Student: How does a binder cover a surface that mixes greasy side chains with positive charges? That is the problem at this site on a C_GCAxxG_C_C family protein from the Asgard group.

The target sequence is: METDGELSFNCAESVIIKTRRDLQLDEIDTSCMQVASVLGGGIAGSGRVCGAVTGGVMCLGVLLGTTGTEIPAEFNRKRNQARNIIGRFLEDFATAWGTTTCRYLRAMDKGKREPAGTQRGEKNEGEFHCEEYVQWVFEWLKDYLNQ

The starting design, a 94-residue minibinder, is: SRADEVMREVESVINAMPEELREQLRRLFRRLNRERRRVHRRRRRMSEGERRREFRRLQRKYGRRLSRIMRRQPQRFLNMFSYIIDELLDDILQ

A model of the two together, with the target as the first chain:
Amino acid sequence: METDGELSFNCAESVIIKTRRDLQLDEIDTSCMQVASVLGGGIAGSGRVCGAVTGGVMCLGVLLGTTGTEIPAEFNRKRNQARNIIGRFLEDFATAWGTTTCRYLRAMDKGKREPAGTQRGEKNEGEFHCEEYVQWVFEWLKDYLNQ
Amino acid sequence: SRADEVMREVESVINAMPEELREQLRRLFRRLNRERRRVHRRRRRMSEGERRREFRRLQRKYGRRLSRIMRRQPQRFLNMFSYIIDELLDDILQ
Repeated sequence: METDGELSFNCAESVIIKTRRDLQLDEIDTSCMQVASVLGGGIAGSGRVCGAVTGGVMCLGVLLGTTGTEIPAEFNRKRNQARNIIGRFLEDFATAWGTTTCRYLRAMDKGKREPAGTQRGEKNEGEFHCEEYVQWVFEWLKDYLNQ
Repeated sequence: SRADEVMREVESVINAMPEELREQLRRLFRRLNRERRRVHRRRRRMSEGERRREFRRLQRKYGRRLSRIMRRQPQRFLNMFSYIIDELLDDILQ
């Protein structure tokens, strides 16, 4: 629920913020927030991949991705390993929710009433029901880190 | 095309459904897409009113079939597949 005077974060931003805070991933910095800020609404409002999913992918990228400074063999190994783990994440999300596609997730949530206090100027924007997806992604990341 | 993109996307969504429903859903969307293509090829010779009637005809026809297939499934999945039907049919209205 939004409060007056506070920033309203999209699903990708929400995953980034929650993960940094609650899983203490200090590598998540303002550059990560800049990237996340344009992933809401299924990538810039296009209804494509859900912001909670792209936010989760960003977090896994921070943990597992390449920096461009590796020797070629290490670069390739790290990237391939990261892709395998992210693939599992995507499959798990799709199994839990039916799809990773924002506009289809919104269609699944069609008919839920928004609280009256949350609809000022943002009638169908990034607050629709992403809290469930954000929490699910957070729990997946938490479980992954505890293995 | 947009319709081709939708057909690729719906396959992944169908694969997330219970196994016993998958072939029925595939058959539904294949038949719908075939009828959509027939109407789409004629659409420039149709008035806006005629295009809307064909849109609603197909929407209702396949909506009823979808409801039968999905009768034991959560409403949210019916809502999603209904949205996909509309998304697939949208190019008839153009």

Tutor: Nonpolar groups generally favor burial, while charges need water or a polar partner. This site offers both, on helices and neighboring loops, and the binder faces it with helices 1 and 4. Every structure and outcome we discuss is computed, not measured.

Student: The first candidate is Val6Arg, in binder helix 1, where the valine only grazes the target's Tyr104. What happens?

Tutor: It scores about level with the starting design, which remains the running best. The arginine sits near the target's Arg103, a like charge, but a flexible side chain at the edge can probably tolerate that.

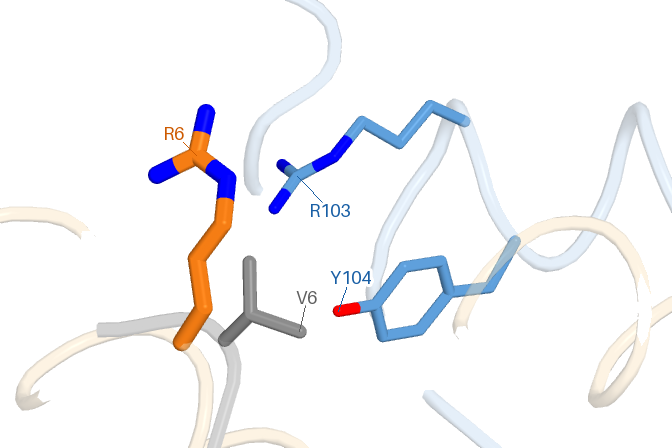
Val6Arg beside target Arg103 and Tyr104, with the old side chain in gray, the new one in orange and target residues in blue. In every panel, a dashed line is a polar contact in that particular model; the text goes by what most predictions agree on, which may be fewer bonds.

Student: What about Arg45Gly? That binder arginine lies in a loop and has no lasting contact with the target.

Tutor: Predicted affinity is essentially unchanged, and the swap is not kept. Glycine makes no contact either, so the interface seems indifferent to losing this side chain.

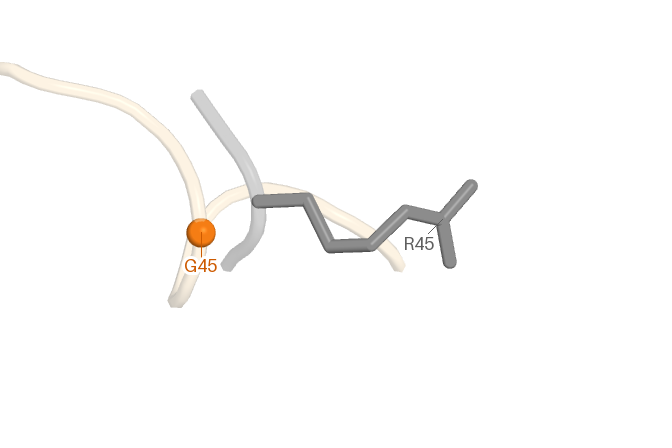
Arg45Gly, with no target residue near enough to draw.

Student: And Arg2Met/Asp91Ser, in helices 1 and 4? Neither original residue steadily touches the target.

Tutor: This candidate is predicted to bind more tightly and becomes the running best. The new residues make no steady contact either, so the contacts don't explain the gain, and neither swap can be credited alone.

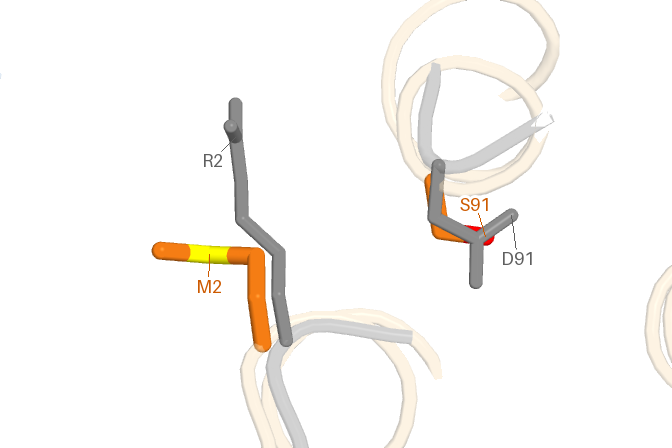
Arg2Met/Asp91Ser, with no target residue within drawing range.

Student: Take Ala16Leu/Glu48Arg. The binder's Ala16, in helix 1, rests against target Gly98, while its Glu48, in helix 3, has no stable target contact.

Tutor: The pair scores below the running best and is dropped. Leucine still lies against Gly98 and the new arginine finds no partner, while the binder's Glu5 loses a salt bridge to the target's own Arg48. That loss may contribute, but I can't assign it to either swap.

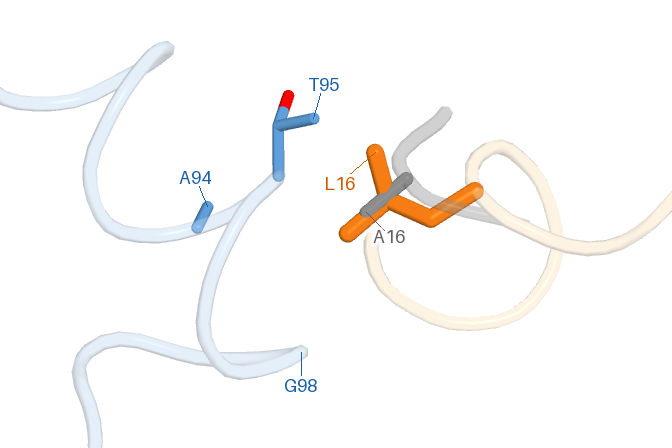
Ala16Leu near target Ala94, Thr95 and Gly98.

Student: How does Ala16Leu/Arg72Asn fare? The alanine meets Gly98 as before, and the binder's Arg72 is a loop residue with no regular target partner.

Tutor: It is expected to reduce affinity, so it is set aside. Leu16 touches Gly98, and Asn72 makes no steady contact. The shared leucine is a suspect, although these pairs do not isolate it.

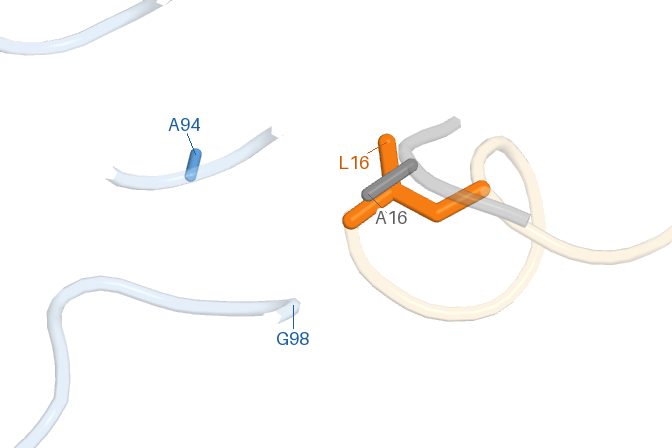
Ala16Leu beside target Ala94 and Gly98.

Student: Next is Glu9Arg, in helix 1. In the running best, this glutamate hydrogen-bonds to target Thr101, forms a salt bridge with Arg103 and leans on Tyr104.

Tutor: That scores far below the running best and is discarded. No reliable binding arrangement emerges, so there are no new contacts to describe. Reversing the charge probably replaces attraction to Arg103 with repulsion, and it removes the carboxylate that Thr101 bonds to.

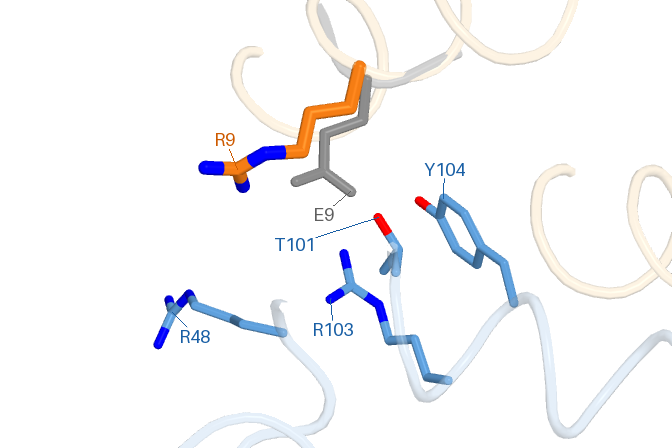
Glu9Arg overlaid on the earlier design's pose, with target Arg48, Thr101, Arg103 and Tyr104.

Student: What does Ala16Leu do alone, replacing that small contact with Gly98?

Tutor: The candidate is predicted to bind more weakly, and alanine stays. Leucine reaches target Ala94 as well as Gly98, but the binder's Glu9 loses its hydrogen bond to Thr101. In this sequence, the extra bulk may shift helix 1 enough to cost more than it gains.

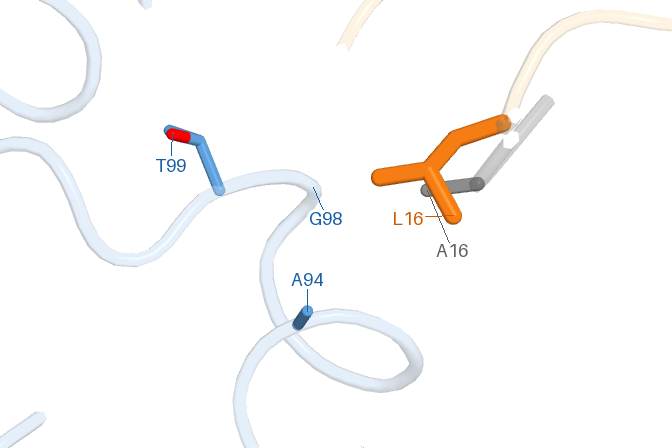
Ala16Leu with target Ala94, Gly98 and Thr99.

Student: Then consider Met17Arg, in the loop just after helix 1. The methionine has no persistent contact with the target.

Tutor: This swap is expected to enhance affinity, and it joins the running best. Arginine has no persistent contact either, leaving the gain unexplained by the interface. An effect on how the end of helix 1 sits is possible, but speculative.

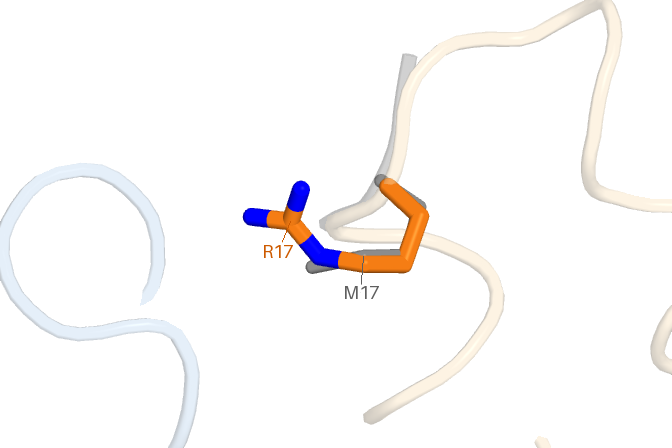
Met17Arg, with no target residue close enough to show.

Student: What of Glu9Ser/Ile84Leu? Binder Glu9 engages Thr101, Arg103 and Tyr104, and Ile84, in helix 4, nestles against that same tyrosine.

Tutor: The candidate scores far below the running best and is not kept. Its placement on the target is uncertain. Serine lacks glutamate's charge and reach, while leucine branches differently from isoleucine. Losing the carboxylate would fit the Glu9Arg result, but either swap, or both, could be responsible.

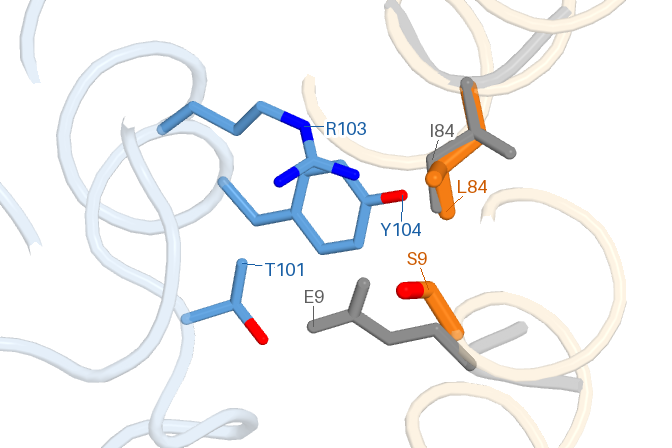
Glu9Ser/Ile84Leu laid onto the earlier design's pose, near target Thr101, Arg103 and Tyr104.

Student: Now Ala16Leu is made in the current running best, where the alanine still contacts Gly98. What is the result?

Tutor: Here it scores above the running best and is carried forward. Leucine covers Ala94 and Gly98, while binder Val13 loses contact with Tyr104 and binder Met80 with Thr99.

Student: Why would the same swap go both ways?

Tutor: The only sequence difference from the earlier single swap is the neighboring Arg17. This time the Glu9 hydrogen bond to Thr101 is not lost, so perhaps the new neighbor lets leucine fit without disturbing it. The leucine touches the same residues in both cases, so its own contacts cannot account for the reversal.

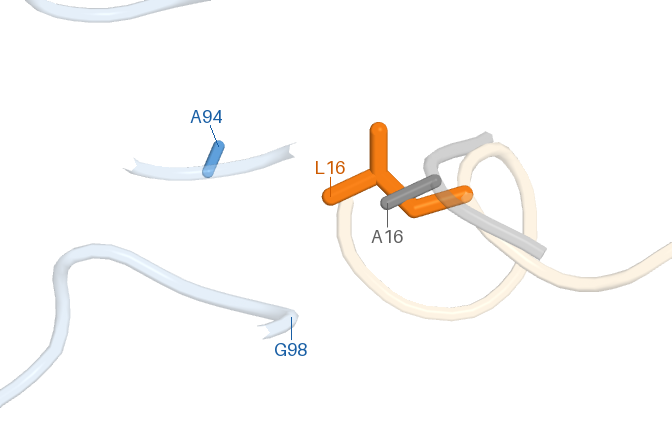
Ala16Leu next to target Ala94 and Gly98.

Student: Moving to helix 4, what about Phe77Asn? The binder's phenylalanine presses against target Met108.

Tutor: Weaker binding is predicted, so phenylalanine stays. Asparagine hardly reaches Met108. A short, polar amide is probably a poor substitute for a broad ring against methionine's nonpolar side chain.

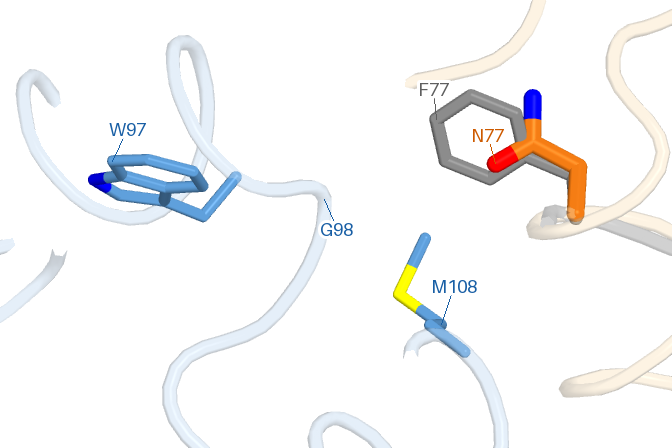
Phe77Asn near target Trp97, Gly98 and Met108.

Student: And Ile84Phe, where the binder's isoleucine sits against Tyr104?

Tutor: A large drop in affinity is expected, with no dependable model of the complex, and the swap is dropped. Two aromatic rings can pair well, but only given room. I infer that this spot suits isoleucine's compact shape and cannot easily hold a rigid ring.

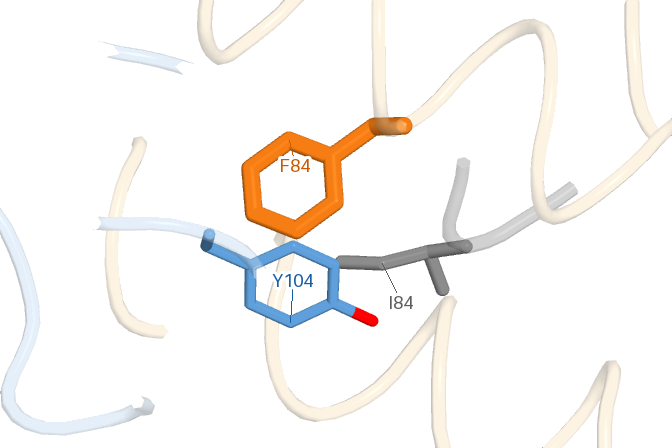
Ile84Phe beside target Tyr104.

Student: How about Tyr83Ala? This helix 4 tyrosine lies across the target's Arg103, Tyr104 and Ala107.

Tutor: It is predicted to bind far more weakly, so tyrosine is retained. The binder no longer settles into a convincing position. A methyl group cannot span those residues, which suggests that the ring supplies a central part of the packing.

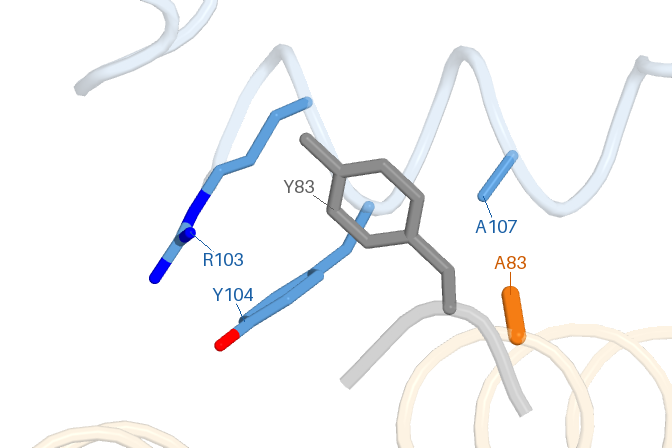
Tyr83Ala on the earlier region of contact with target Arg103, Tyr104 and Ala107.

Student: What does Phe77Leu do to the candidate, given the ring's contact with Met108?

Tutor: It scores below the running best and is left out. Leucine only brushes Met108, much as asparagine does. Since a polar and a nonpolar replacement both fall short, reach or aromatic surface seems to matter here beyond greasiness alone.

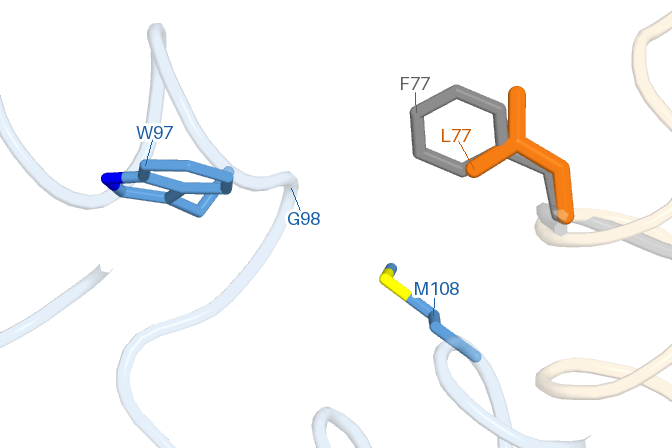
Phe77Leu with target Trp97, Gly98 and Met108.

Student: And Glu87Asp, in helix 4? The glutamate lies along Arg103, forms a salt bridge with it and hydrogen-bonds to Tyr104.

Tutor: The swap is expected to reduce affinity and is not adopted. Aspartate keeps both polar interactions, and binder Met80 regains contact with Thr99, but the packing along Arg103 disappears. Glutamate's extra methylene probably lets it rest against the arginine while also pairing with its charge.

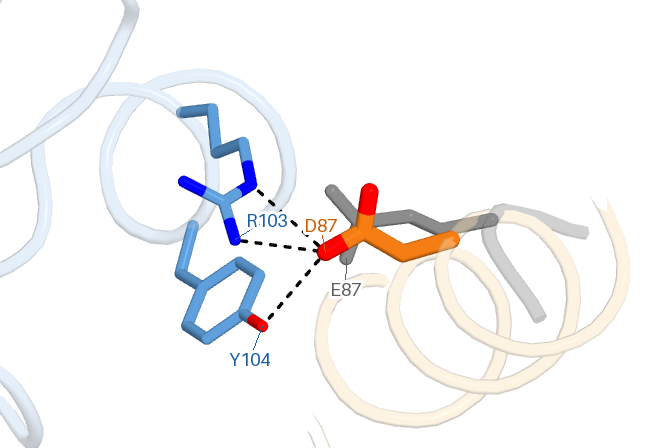
Glu87Asp beside target Arg103 and Tyr104.

Student: Which design comes out best overall?

Tutor: The one carrying Arg2Met/Ala16Leu/Met17Arg/Asp91Ser. It scores far above the starting design and has a confidently predicted interface, although Leu16 is the only changed residue that steadily touches the target.

Its sequence is: SMADEVMREVESVINLRPEELREQLRRLFRRLNRERRRVHRRRRRMSEGERRREFRRLQRKYGRRLSRIMRRQPQRFLNMFSYIIDELLDSILQ

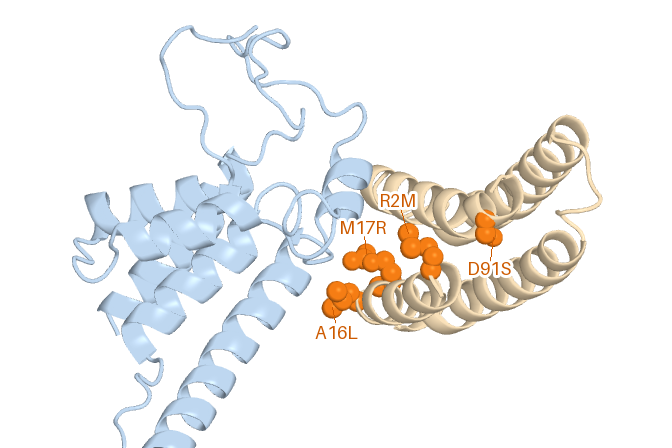
The final complex, with the target in pale blue, the binder in pale orange and side chains that differ from the start as orange spheres.

Student: So what does this target want from a binder?

Tutor: The predictions favor acidic and nonpolar side chains fitted around the target's Arg103 and Tyr104. Binder Glu9 and Glu87 both pair with Arg103, and they hydrogen-bond to Thr101 and Tyr104 respectively. Between them, the packing calls for a broad ring at binder position 83 and a compact isoleucine at 84, while phenylalanine at 77 reaches target Met108.

In the final model, binder Met80 also contacts Tyr104 and Met108, Arg76 touches Met108 and hydrogen-bonds to the backbone of Trp97, and Glu5 pairs with target Arg48, though no swap tests those three. Leucine at binder position 16 covers Ala94 and Gly98, but is favored only in the sequence that has Arg17.

The predictions argue against a positive charge at binder position 9, a shorter acid at 87, a bulky ring at 84, and smaller side chains at 77 or 83.